A phenylalanine on a helix of the target, the Arm DNA-binding domain-containing protein from Riemerella anatipestifer, anchors a hydrophobic patch bordered by charged side chains. An 81-residue minibinder covers this patch with its second and third helices. All structures and changes in binding described here come from computation, not measurement.

Target sequence: MKYSFFLKKDHKNKDGKYPLYLNLYIHKQRKRIPVELYIKNRDWSQTKQEVLKTCDQHHDFNLILRDIEAKINKIEIQYRLTNEPLTVDKCAELLRRPDLTVDFISFMEYEMRLKNMEENSLKNHCSVLKKLKEYTATLLFADVNETFISKYRKLVVHFK

Starting binder: SKKLKKREKEFKKLKKEVRKDFKKLQKKFKNGTITDSDLKKYTKKLFELKKLVSNPKDERIFYSLVFDFLVLLYKIEKANN

That phenylalanine is F104, met by the binder's Y63, V66 and L70. Unless marked otherwise, residues numbered up to 81 are the binder's and higher ones the target's. Each mutant is built on and compared with the working design, the best so far.

Following D36Q, K40D, F67L and L70I, the complex is predicted to be less stable. On helix 3, F67 reached M108, M112, H125 and V128, whereas leucine reaches only M108, and I70 trades Y152 for I149. On helix 2, the salt bridge to R153 passes from position 36 to 40. Thinner packing may be the cost, and the starting binder stays.

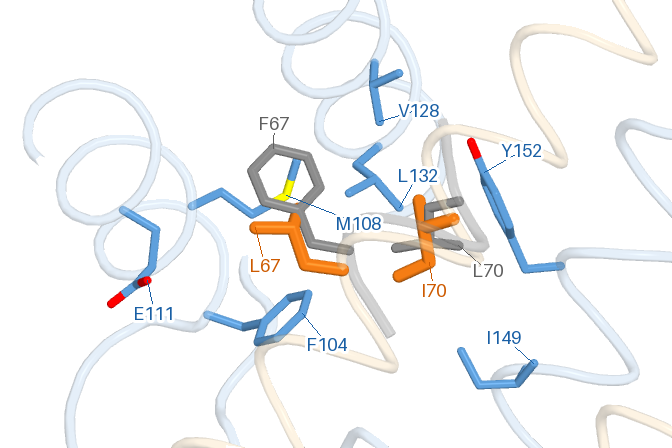
F67L and L70I near the target's F104, M108 and Y152, with old side chains gray, new ones orange and target residues blue. Each close-up shows one of several predicted models, with close polar atoms joined by dashes; only those that persist from model to model count as bonds in the text.

Introduced into the binder, E59L gives an improved predicted affinity. The helix 3 glutamate had no steady partner, while leucine rests against D99 and F141. A hydrophobic side chain probably suits the aromatic ring better than a charge does. This becomes the working design.

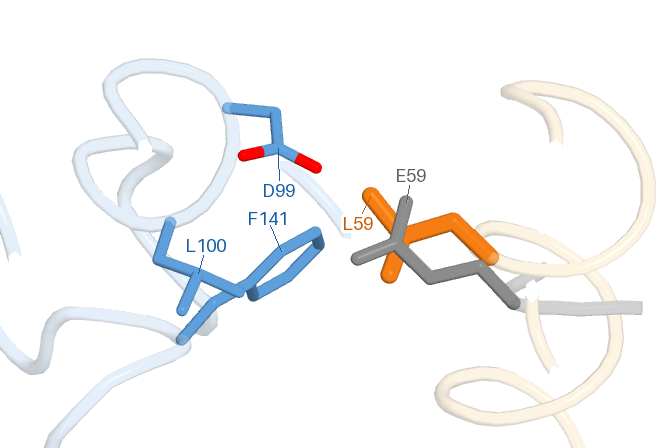
E59L beside the target's D99, L100 and F141.

Bearing N80H, the binder is expected to bind with about unchanged strength. Asparagine only grazed K160; histidine hydrogen-bonds to the H158 backbone and touches F159. These peripheral contacts seem to add little, and the edit is dropped.

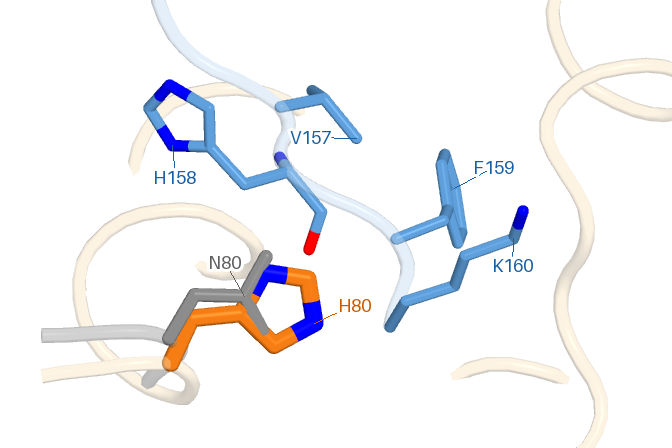
N80H beside the target's H158, F159 and K160.

With Y63S, L70Y, L73I and K75G, the modelled complex is far less stable. Serine loses the tyrosine's contacts with F107 and V144 and its hydrogen bond to the F141 backbone. I73 leaves R153, and G75 leaves N124. Y70 touches more of the hydrophobic patch than leucine did, yet the combination suffers, possibly from losing the ring at 63. None is kept.

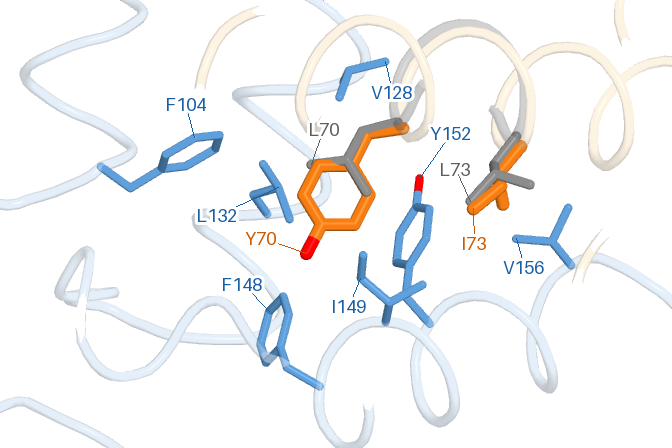
L70Y and L73I among the target's F104, F148 and Y152.

Together, L39V, F47K, R60E and L73W roughly conserve the predicted affinity. V39 loses R153, K47 exchanges broad packing for a salt bridge to E146, and E60 puts a like charge near E111. W73 adds contact with I149. Gains and losses may cancel, and the working design stands.

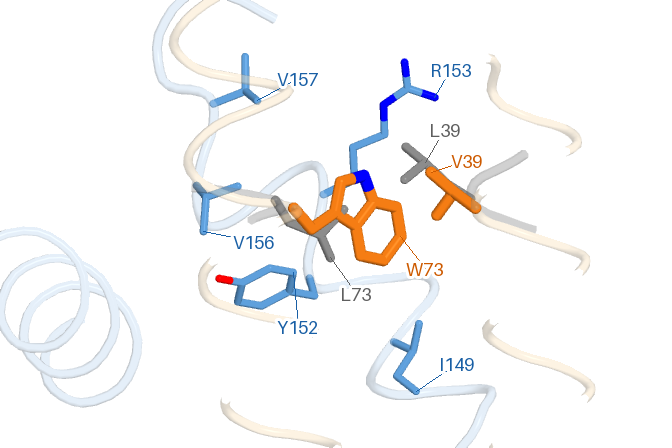
L73W and L39V near the target's I149, Y152 and R153.

Carrying Y74E and K78Q, the binder is predicted to bind more strongly. Late in helix 3, glutamate keeps the tyrosine's hydrogen bond to S127 and, though it packs less widely, forms a salt bridge with K131. Position 78 loses only a glancing contact with N124. The charge pairing is a plausible cause, though untested alone. Both edits are carried forward.

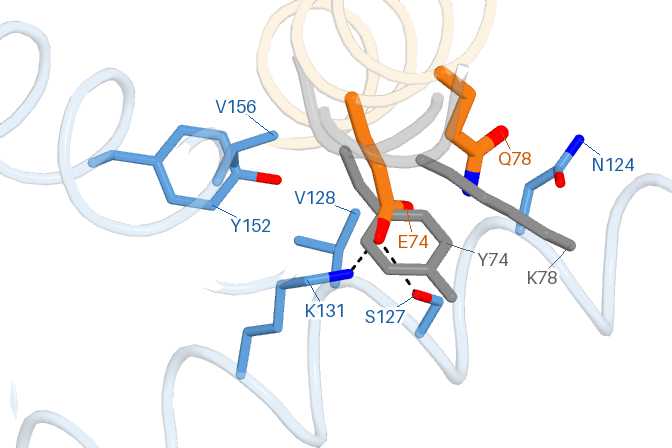
Y74E and K78Q near the target's N124, S127 and K131.

After L73E and E77D, the computed complex is less stable. E73 gains a salt bridge with R153 but leaves Y152. The shorter D77 pairs with K131 instead of K160 and loses V156 and V157. Salt bridges may be poor compensation for hydrophobic contact here, and both edits are discarded.

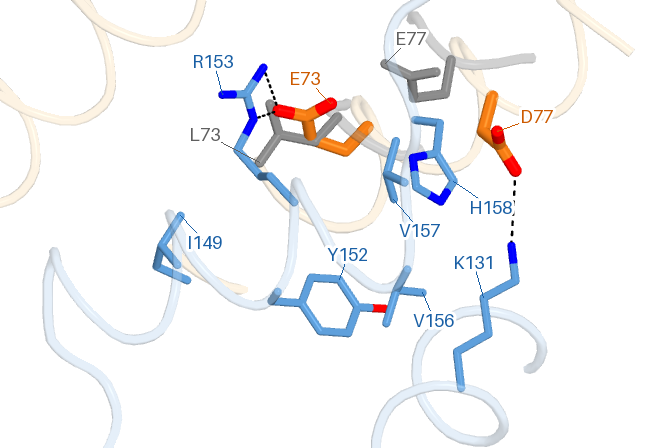
E77D and L73E near the target's K131, Y152 and R153.

Introducing D36P, K51L, N55F and Y63A compromises the predicted affinity. P36 loses the R153 salt bridge, L51 loses a backbone hydrogen bond to R97, and F55, in a loop, meets R96. Alanine at 63 still touches three target phenylalanines but gives up V102 and two hydrogen bonds, and probably underfills the space. The set is not retained.

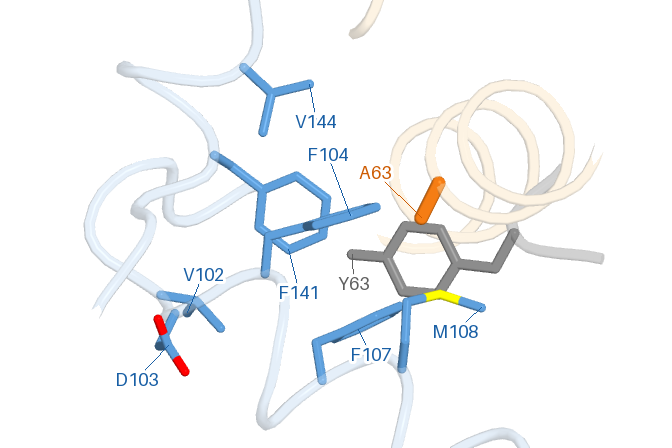
Y63A among the target's V102, F104, F107 and F141.

Bearing F47D, K50L, L59M and F62L, the binder is expected to bind far less strongly. F47 lay across V144, N145, E146 and I149, while aspartate scarcely reaches N145. L50 cannot make lysine's hydrogen bonds to the F141 and V144 backbone, L62 loses both residues, and M59 keeps F141. Much of the grip on this stretch disappears, which likely explains the drop. The working design stays.

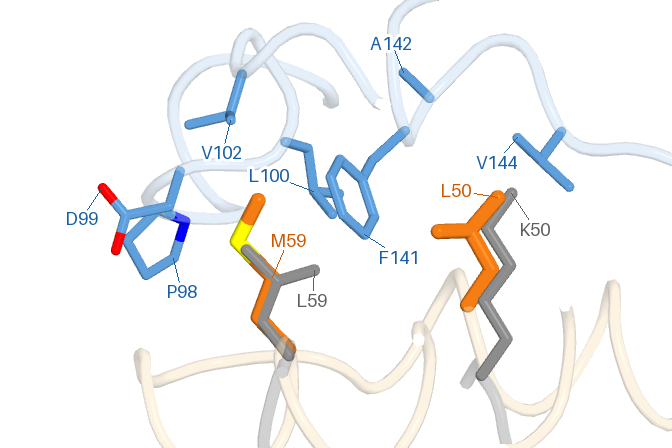
K50L and L59M near the target's L100, F141 and V144.

Following R60M and N81D, the modelled complex is about equally stable. Methionine lies against F107 as arginine did, suggesting that the charge is dispensable. The terminal D81 adds a salt bridge to K160 without evident benefit. Neither is kept.

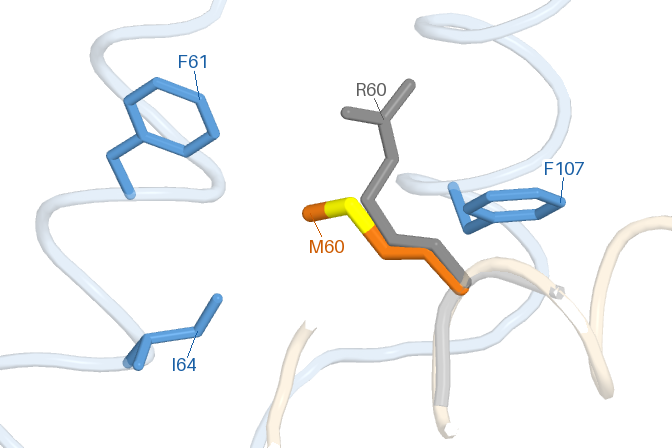
R60M with the target's F61, I64 and F107, the old binder overlaid on the new pose.

In combination, D36K, Y63F, F67R and E77G improve the predicted affinity. F63 keeps the tyrosine's packing partners without its hydrogen bonds. R67 lies along F104, M108 and H125 and forms a salt bridge with E111, despite the nearby K115; arginine's long chain may suit this border between nonpolar and charged surface. K36 and G77 each surrender a salt bridge, to R153 and K160 respectively. Individual contributions are unresolved, and all four enter the working design.

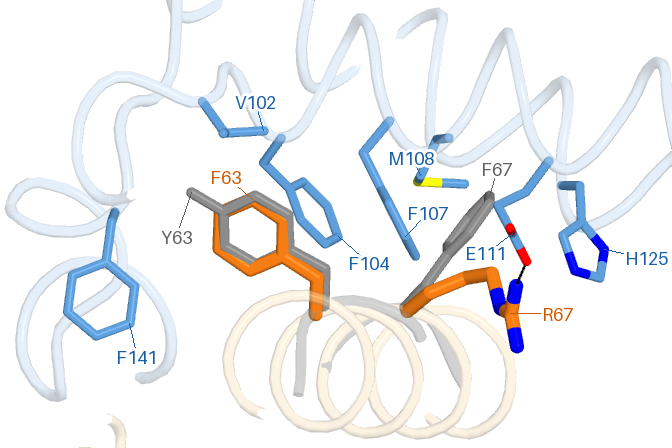
Y63F and F67R among the target's F104, F107, E111 and H125.

With K40E and F62Y, the binder's computed binding strength is essentially unchanged. E40 removes a like charge beside R153 but hardly contacts it. Y62 retains F141 and V144 and adds a hydrogen bond to the V144 backbone, while F47 loses some packing. The effects may balance, and the pair is dropped.

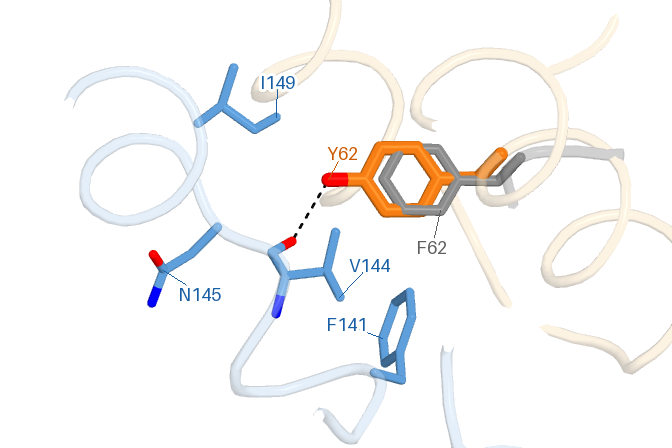
F62Y beside the target's F141 and V144.

After K50W and E74T, the complex is predicted to be less stable. Tryptophan touches L100 but forfeits lysine's backbone hydrogen bonds, and F62 loses its packing. Threonine keeps a hydrogen bond to Y152 but loses S127, V128 and the K131 salt bridge. Either loss of polar contacts could be responsible, and neither edit is kept.

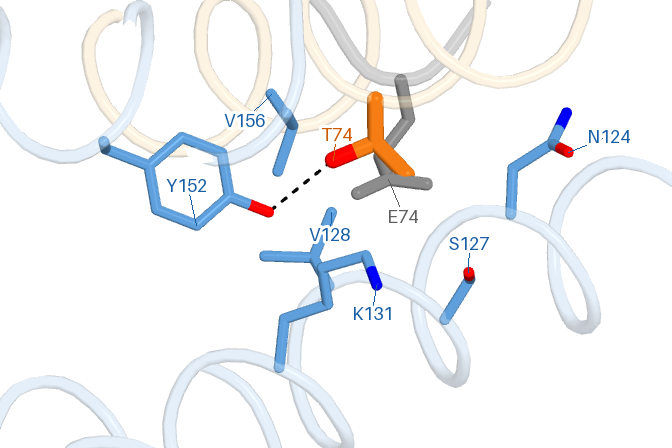
E74T near the target's S127, K131 and Y152.

Introduced together, L59M and R67Q leave the predicted affinity about the same. Methionine covers V102 and F141 as leucine did. Glutamine keeps arginine's packing and replaces the E111 salt bridge with a hydrogen bond to H125, so that bridge appears optional. The working design stands.

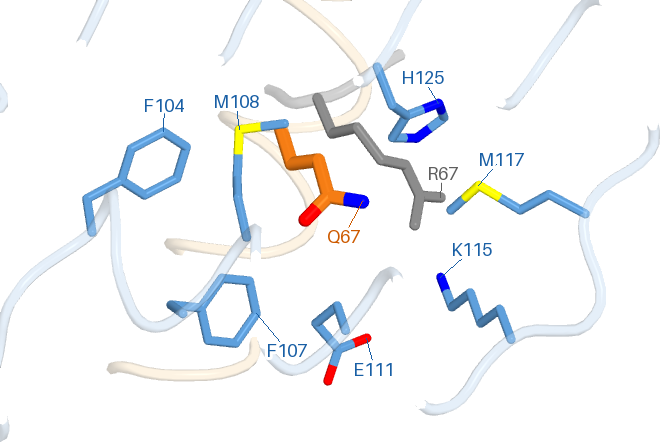
R67Q among the target's F104, M108, E111 and H125.

Bearing L39I and S64M, the binder is expected to bind about as strongly. Isoleucine meets R153 and F159 just as leucine did, and methionine firms up serine's faint contact with F107. Both positions seem tolerant, and the edits are left out.

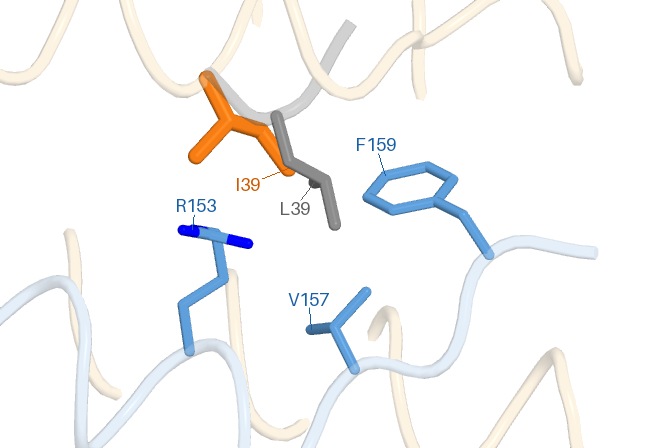
L39I beside the target's R153 and F159.

Following F63Y, the modelled complex is less stable. The ring loses V102 and now touches M108 and E111, without regaining the backbone hydrogen bonds tyrosine made earlier. An unpartnered hydroxyl in a hydrophobic pocket may be the penalty. Phenylalanine stays.

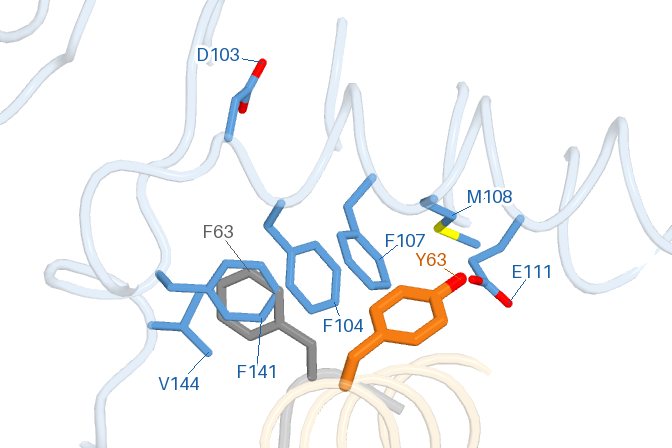
F63Y among the target's F104, F107, E111 and F141.

The best design carries D36K, E59L, Y63F, F67R, Y74E, E77G and K78Q. It is predicted to bind far better than the starting binder, with a confidently modelled interface.

Final binder: SKKLKKREKEFKKLKKEVRKDFKKLQKKFKNGTITKSDLKKYTKKLFELKKLVSNPKDLRIFFSLVRDFLVLLEKIGQANN

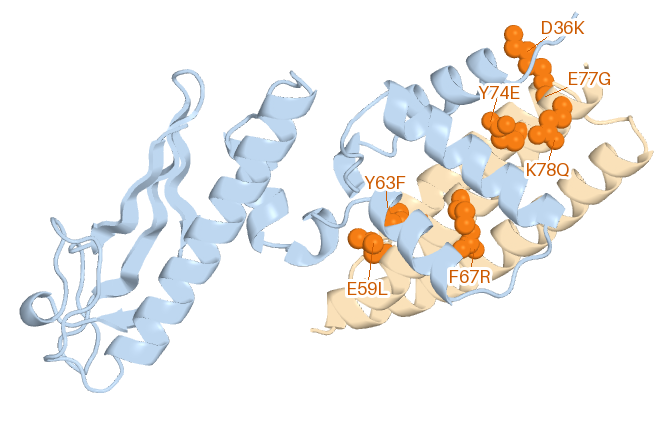
The final complex, with the target pale blue, the binder pale orange and side chains that differ from the start as orange spheres.

For this target, the predictions favor a hydrophobic core on binder helix 3: leucine or methionine at 59 against F141, phenylalanine at 63 among V102, F104, F107 and F141, and an aromatic ring at 62 over V144. Leucines at 70 and 73 cover Y152, and F47 extends the core from helix 2. Around the rim, they favor lysine at 50 for the target's backbone, arginine or glutamine at 67, and glutamate at 74 facing S127 and K131, although these preferences rest on combined edits.

The predictions argue against tyrosine at 63 in the final setting and, less directly, against small side chains there, an acid at 73, or stripping the contacts of 47, 50 and 62 together. Extra polar contacts at the binder's C-terminus bring no clear predicted gain.